Editing a minibinder against a putative adenylylsulphate kinase

The target is a putative adenylylsulphate kinase from an unclassified Hyphomicrobium.

Target sequence: MRKILIIGPPGSGKSTLARTLASKLPAVTFEGNEFAASAQLTCPIEIARHLGWVADQVAKSGQFVIANLCCETEDIRDAFQAHRSAYIIWVDRLKTASVSRFDRPPIFNIRVTMPGTPEQWASRIAIAIRRSVGAETRLCV

Starting binder: SNMAKALKNQLKKARKLEKEVEEAEASSKASKKEVKRLKDQLFMVLTGFQYLMKKYKDDPSFNPLFEEFKKIKKSTKHFFQ

The predicted pose of the binder on its target:
């Protein structure tokens, strides 16, 4: 799976993790807020639907694609995944996350917590993603 | 490079969608819903490429791909007015 979604409330460190992970895969990155501004989109469902589809088109060329987007609710995450599932990284590093309207995701691949640096987490995640892709290849033989 | 391959594939997709929109608009058989769907997809490819072009604007190795994109954007502008 080459489409990667990094979710979490504002200020949780999604962008830092996205950049660090992209250098290790490597990957094409989409900053969700900058993408939404560029596309002149304001509705969270439409932003996610649009970005998810664009990410799928880029990933078809064999590239890893990382999008970071808050995705406060599961229906936003579902919109991002409307055509293809994503590898979901949940950044759960804010002690006062109850201030945001961020719903806990019922489905995710990796939860990033307070212990560890972005570099340490990016290294762990890159290994996990490569193993996941390698397992998919072996199953198709 | 992997980035160059991704940009080339997005340009190919944009050209294919441009042709599909032109054909659908010229056809009496194409529904308004199908034309809108194709234009939506074309818009999404163009906005995705625009984002990447802005992000990688300082790498001159991509300039031929960016010039091709600018031509496509100009030739498809009327679909979105």
């Amino acid at each position: 799976m080459r489409k990667i979604l990094i979710i979490g409330p504002p200020g949780s460190g999604k962008s830092t993790l996205a950049r660090t992970l992209a250098s290790k895969l490597p990957a094409v990155t989409f900053e969700g807020n900058e993408f939404a501004a560029s596309a002149q989109l304001t509705c969270p469902i439409e932003i996610a639907r649009h970005l998810g589809w664009v990410a799928d088109q880029v990933a078809k060329s064999g590239q890893f694609v990382i999008a970071n987007l808050c995705c406060e609710t599961e229906d936003i995450r579902d919109a991002f995944q409307a055509h293809r599932s994503a590898y979901i990284i949940w950044v759960d590093r804010l002690k006062t996350a109850s201030v945001s309207r961020f719903d806990r995701p019922p489905i995710f691949n990796i939860r990033v917590t307070m212990p560890g640096t972005p570099e340490q987490w990016a290294s762990r995640i890159a290994i996990a993603i490569r193993r996941s892709v390698g397992a998919e290849t072996r199953l198709c033989v | 490079s992997n980035m160059a391959k991704a940009l080339k594939n997005q340009l190919k997709k944009a050209r294919k969608l441009e042709k599909e929109v032109e054909e659908a608009e010229a056809s009496s058989k194409a529904s308004k819903k199908e034309v809108k769907r194709l234009k939506d997809q074309l818009f999404m490819v163009l906005t995705g490429f625009q984002y990447l072009m802005k992000k990688y604007k300082d790498d001159p190795s991509f300039n031929p791909l960016f010039e091709e994109f600018k031509k496509i954007k100009k030739s498809t502008k009327h679909f979105f007015q």

All structures and binding effects here are predicted from modelled interfaces, not measured.

The first mutant changes K to A at position 5, in the binder's first helix, where the lysine grazes the target's S61 and Q63. The prediction is steady binding. Alanine makes no lasting contact, so the lysine probably adds little here. The starting design remains the reference, the best so far.

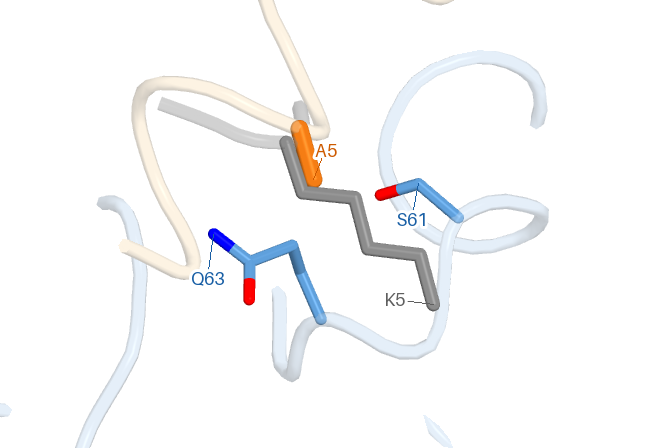
K to A at position 5 near S61 and Q63, with the old side chain gray, the new one orange and target residues blue. Only one of the repeated predictions is pictured each time, with dashes for its possible hydrogen bonds; only those that persist from model to model count as bonds in the text.

Next is K to M at position 54, in the second helix, where the lysine has no stable target contact. This is likely a far better binder. Methionine packs against the target's E34, and the pose shifts, bringing binder N2 onto target S61 and binder M3 onto target V58. An uncharged, flexible chain may settle against this surface more easily. This mutant becomes the reference.

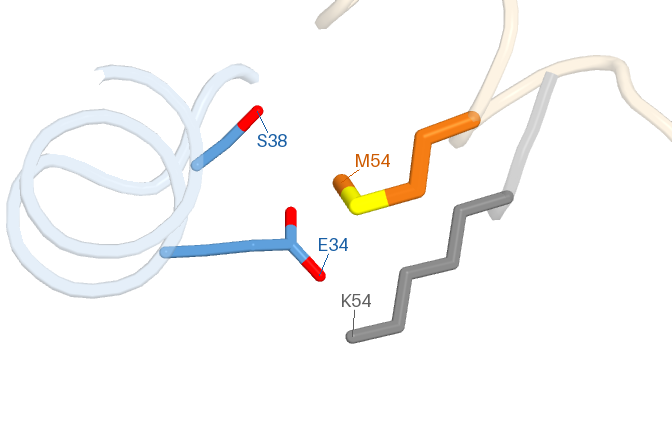
K to M at position 54, with target E34 and S38.

Binder T47, in the second helix, rests against the target's F35, A39 and H50. With T to L at position 47, the modelled interaction is greatly weakened. No reliable pose emerges, perhaps because leucine is too big for the space.

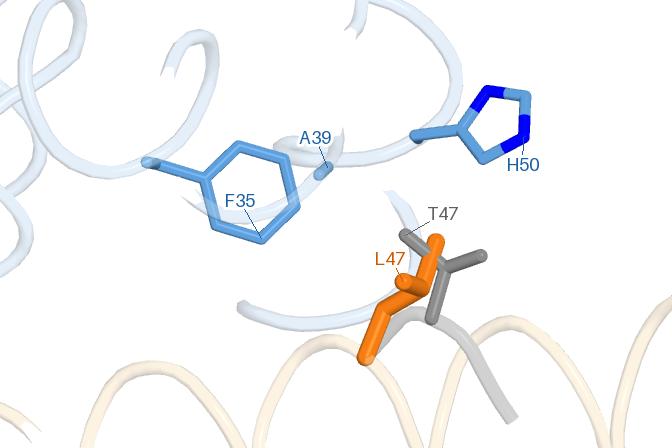
T to L at position 47, with target F35, A39 and H50.

The next mutant pairs F to H at position 43 with K to E at position 55. F43 brushes target H50, while K55 hydrogen-bonds to the target's T29 backbone, packs against F30 and forms a salt bridge with E34. The mutant is predicted to lose much affinity. Histidine still brushes H50, but glutamate keeps none of the lysine's contacts. Repulsion from E34 is plausible, though the edits are not separated.

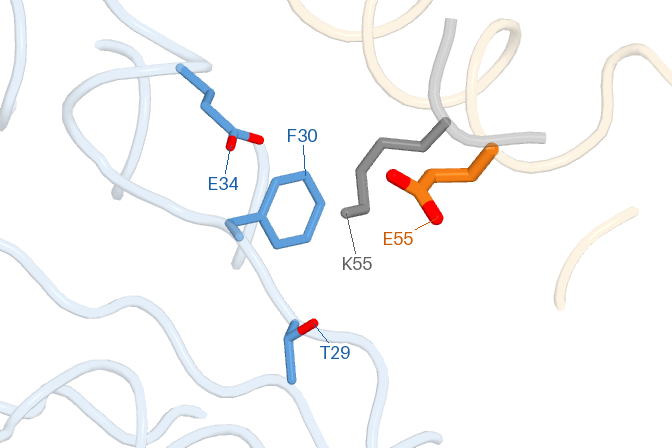
K to E at position 55, with target T29, F30 and E34.

Binder G48, in the second helix, only just reaches target V54. If we introduce G to I at position 48, we expect much looser binding. The model finds no convincing pose, suggesting that a branched side chain gets in the way.

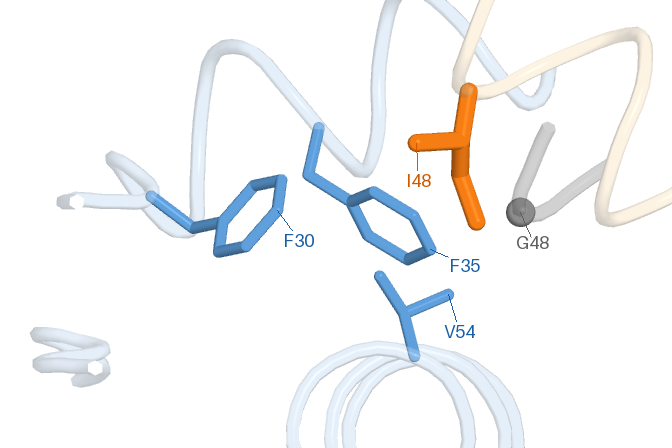
G to I at position 48, with target F30, F35 and V54.

K to A at position 5 returns, now on a reference whose lysine packs against target S61. It is likely a poorer binder. Alanine loses that contact, which may matter more since the pose shifted.

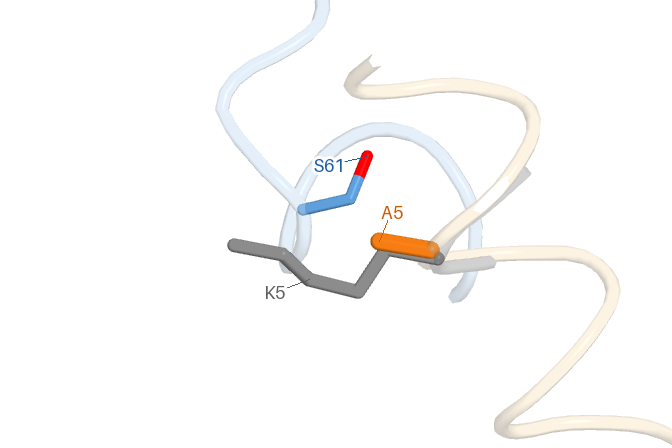
K to A at position 5, with target S61.

Now M to S at position 44 comes with Y to F at position 56. M44 lies against the target's R49, H50 and W53, and Y56 skims V28. The computed interaction is weakened. Serine hydrogen-bonds to H50 and still touches W53, while phenylalanine packs against V28. Serine may cover the target's rings too poorly, but either edit could be responsible.

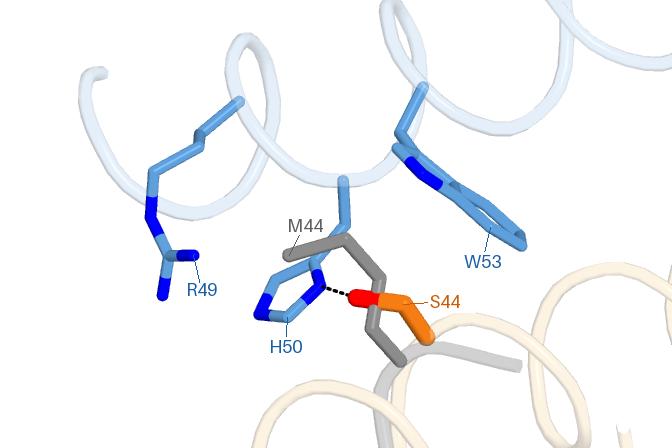
M to S at position 44, with target R49, H50 and W53.

Another pair is M to A at position 54 and Y to K at position 56, residues that respectively pack against target E34 and graze V28. A large loss of affinity is predicted. Neither replacement holds a target contact. This fits a need for reach at 54, although losing the tyrosine may also count.

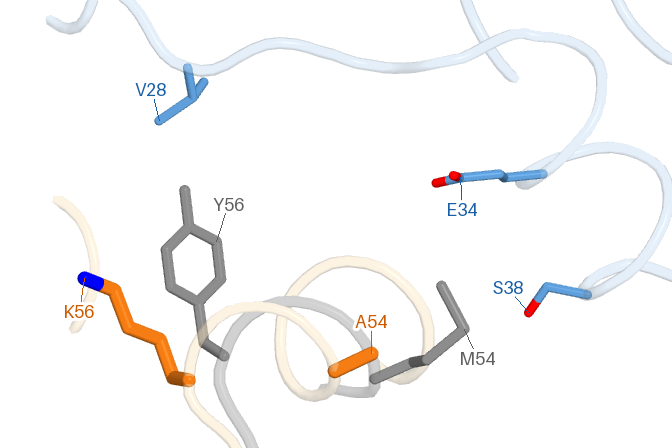
M to A at position 54 and Y to K at position 56, with target V28, E34 and S38.

In the first helix, binder K13 leans on target W53. With I in place of K at position 13, the prediction is looser binding. Isoleucine meets target Q57 instead, and the pose shifts, taking binder N2 off S61 and binder M3 off V58. A long, flexible chain may suit the tryptophan better than a short, branched one.

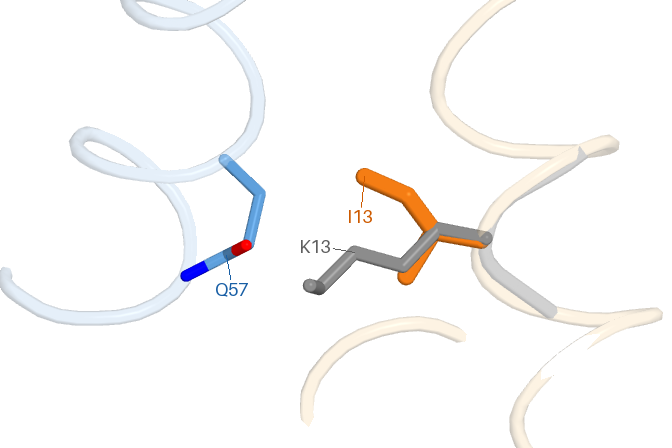
K to I at position 13 near target Q57, with the old binder laid onto the new pose.

Next come Q to E at position 10 and K to R at position 13. Both old residues touch target W53, and Q10 also packs against and hydrogen-bonds to Q57. This mutant is likely on par with the reference. Glutamate keeps the packing and forms a salt bridge with target K60, while arginine only brushes W53. Gains and losses may cancel, and the reference stays.

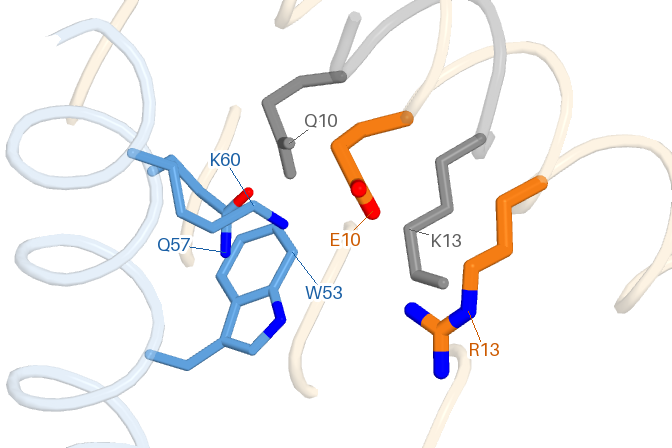
Q to E at position 10 and K to R at position 13, with target W53, Q57 and K60.

Binder L52, in the second helix, sits in the target's hydrophobic patch of F30, V54 and V58. In the mutant with L to V at position 52, the modelled interaction is much weaker. Valine hardly reaches F30 and V54, so it seems too short to fill the patch.

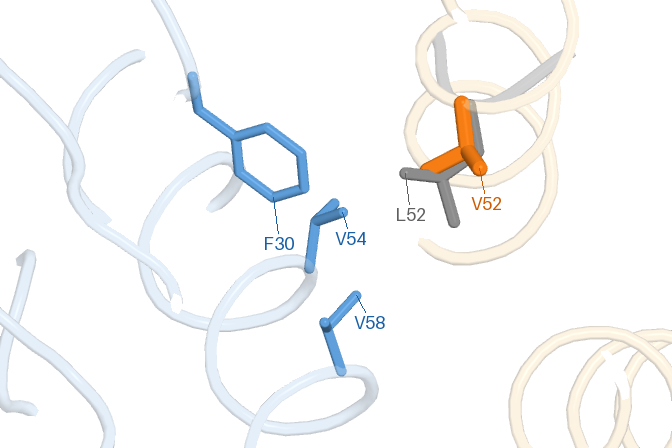
L to V at position 52, with target F30, V54 and V58.

K to E at position 33 is then combined with T to L at position 47. K33 has no steady partner, while T47 touches target F35, A39 and H50. The mutant is expected to lose much affinity. Again there is no dependable pose. Leucine did that alone, so we learn little about position 33.

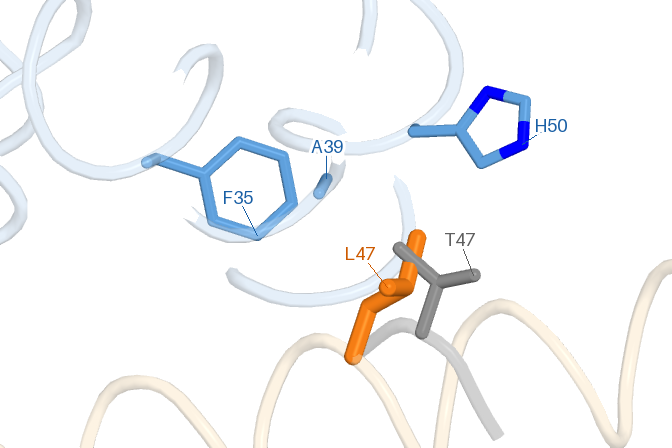
T to L at position 47, with target F35, A39 and H50.

Binder M3 packs against target V58, and binder Y56 skims V28. If we introduce M to W at position 3 and Y to V at position 56, the model gives far looser binding. Tryptophan lies against V28, valine loses touch with the target, and binder Q10 drops its hydrogen bond to Q57. The cost cannot be pinned on either edit.

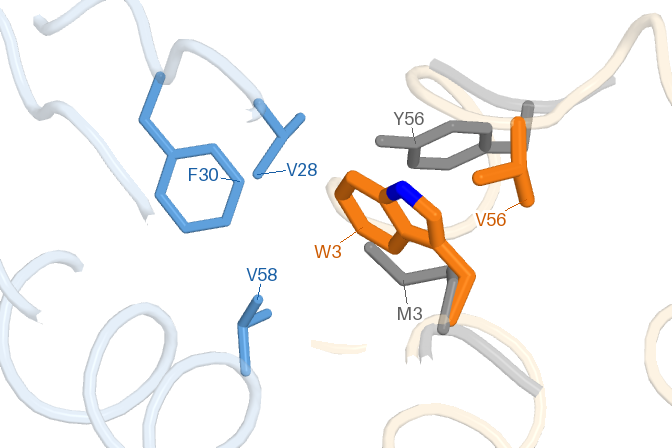
M to W at position 3 and Y to V at position 56, with target V28, F30 and V58.

Binder Y51 packs against the target's F30, E34 and F35, and hydrogen-bonds to E34 and the E31 backbone. Changing Y to F at position 51 likely makes a far poorer binder. The ring still packs, against F30, F35 and S38, but the hydrogen bonds vanish. The hydroxyl appears to be an important anchor.

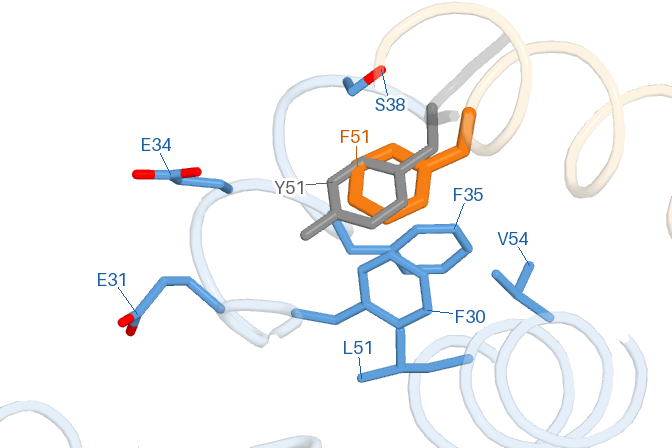
Y to F at position 51, with target F30, E31, E34, F35 and S38.

The next mutant joins M to W at position 3 with V to I at position 45, where the old residues touch target V58 and W53 respectively. The predicted interaction is strengthened. Tryptophan spans V58 and Q63, and isoleucine stays on W53. Binder F43 also packs against target L41 and H50, and binder T47 hydrogen-bonds to H50. Larger hydrophobic side chains may fill the interface better, though neither edit is tested alone. Both are carried into the new reference.

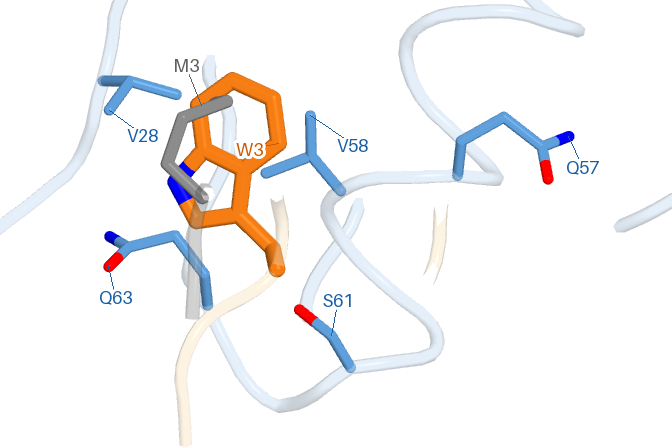
M to W at position 3, with target V28, V58 and Q63.

Now W to M at position 3 accompanies G to I at position 48. W3 covers target V58 and Q63, while G48 lightly touches F35, W53 and V54. The mutant is predicted to lose a great deal of affinity. No trustworthy pose appears. Isoleucine is the likelier cause, given its earlier result alone.

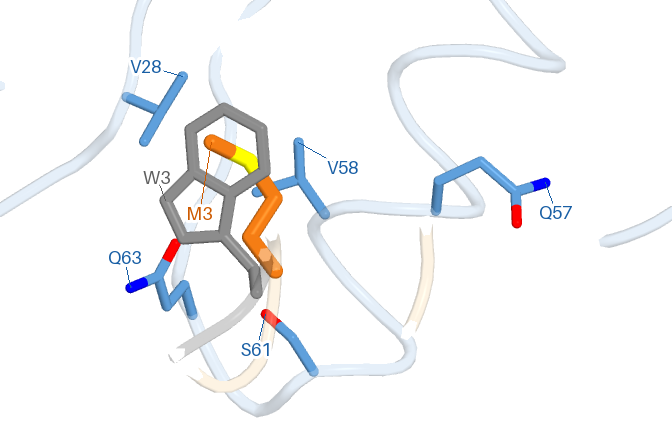
W to M at position 3, with target V28, V58 and Q63.

With G to I at position 48 by itself, replacing that same lightly touching glycine, we expect much looser binding. Isoleucine does pack against target H50, W53 and V54, but binder F43 loses its packing and binder T47 its hydrogen bond. The added bulk probably props the helix away from the surface.

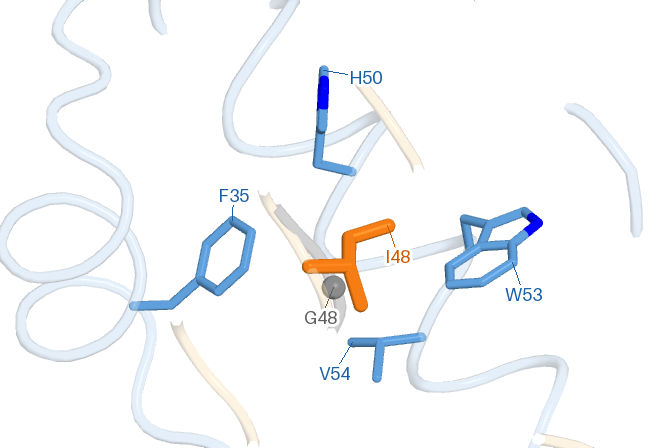
G to I at position 48, with target F35, H50, W53 and V54.

The best design carries M to W at position 3, V to I at position 45 and K to M at position 54. It is predicted to bind far better than the start, with a confidently modelled interface.

Final binder: SNWAKALKNQLKKARKLEKEVEEAEASSKASKKEVKRLKDQLFMILTGFQYLMMKYKDDPSFNPLFEEFKKIKKSTKHFFQ

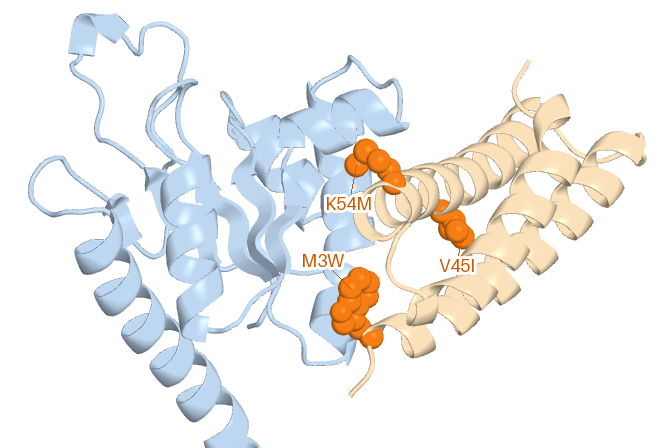
The final complex, with the target pale blue, the binder pale orange and side chains that differ from the start as orange spheres.

The predictions favor a second helix that fits closely against the target's aromatic and hydrophobic surface. It needs tyrosine at 51, with its hydroxyl at the target's E31 backbone, and leucine at 52 to reach F30 and V54. Methionine at 54, near target E34 and S38, is the one gain traced to a single edit. With less certainty, the models favor lysine at 55 by the target's T29 and F30, and hydrophobic residues at 43 to 45 around its H50 and W53. In the first helix, tryptophan at 3 covers target V58 and Q63, and glutamine at 10 meets W53 and Q57.

The predictions argue against adding bulk at binder T47 or G48, shortening L52, removing the Y51 hydroxyl, or placing alanine at 5 or isoleucine at 13. An acid at 55 and replacements for Y56 also look risky, though these appear only alongside other edits.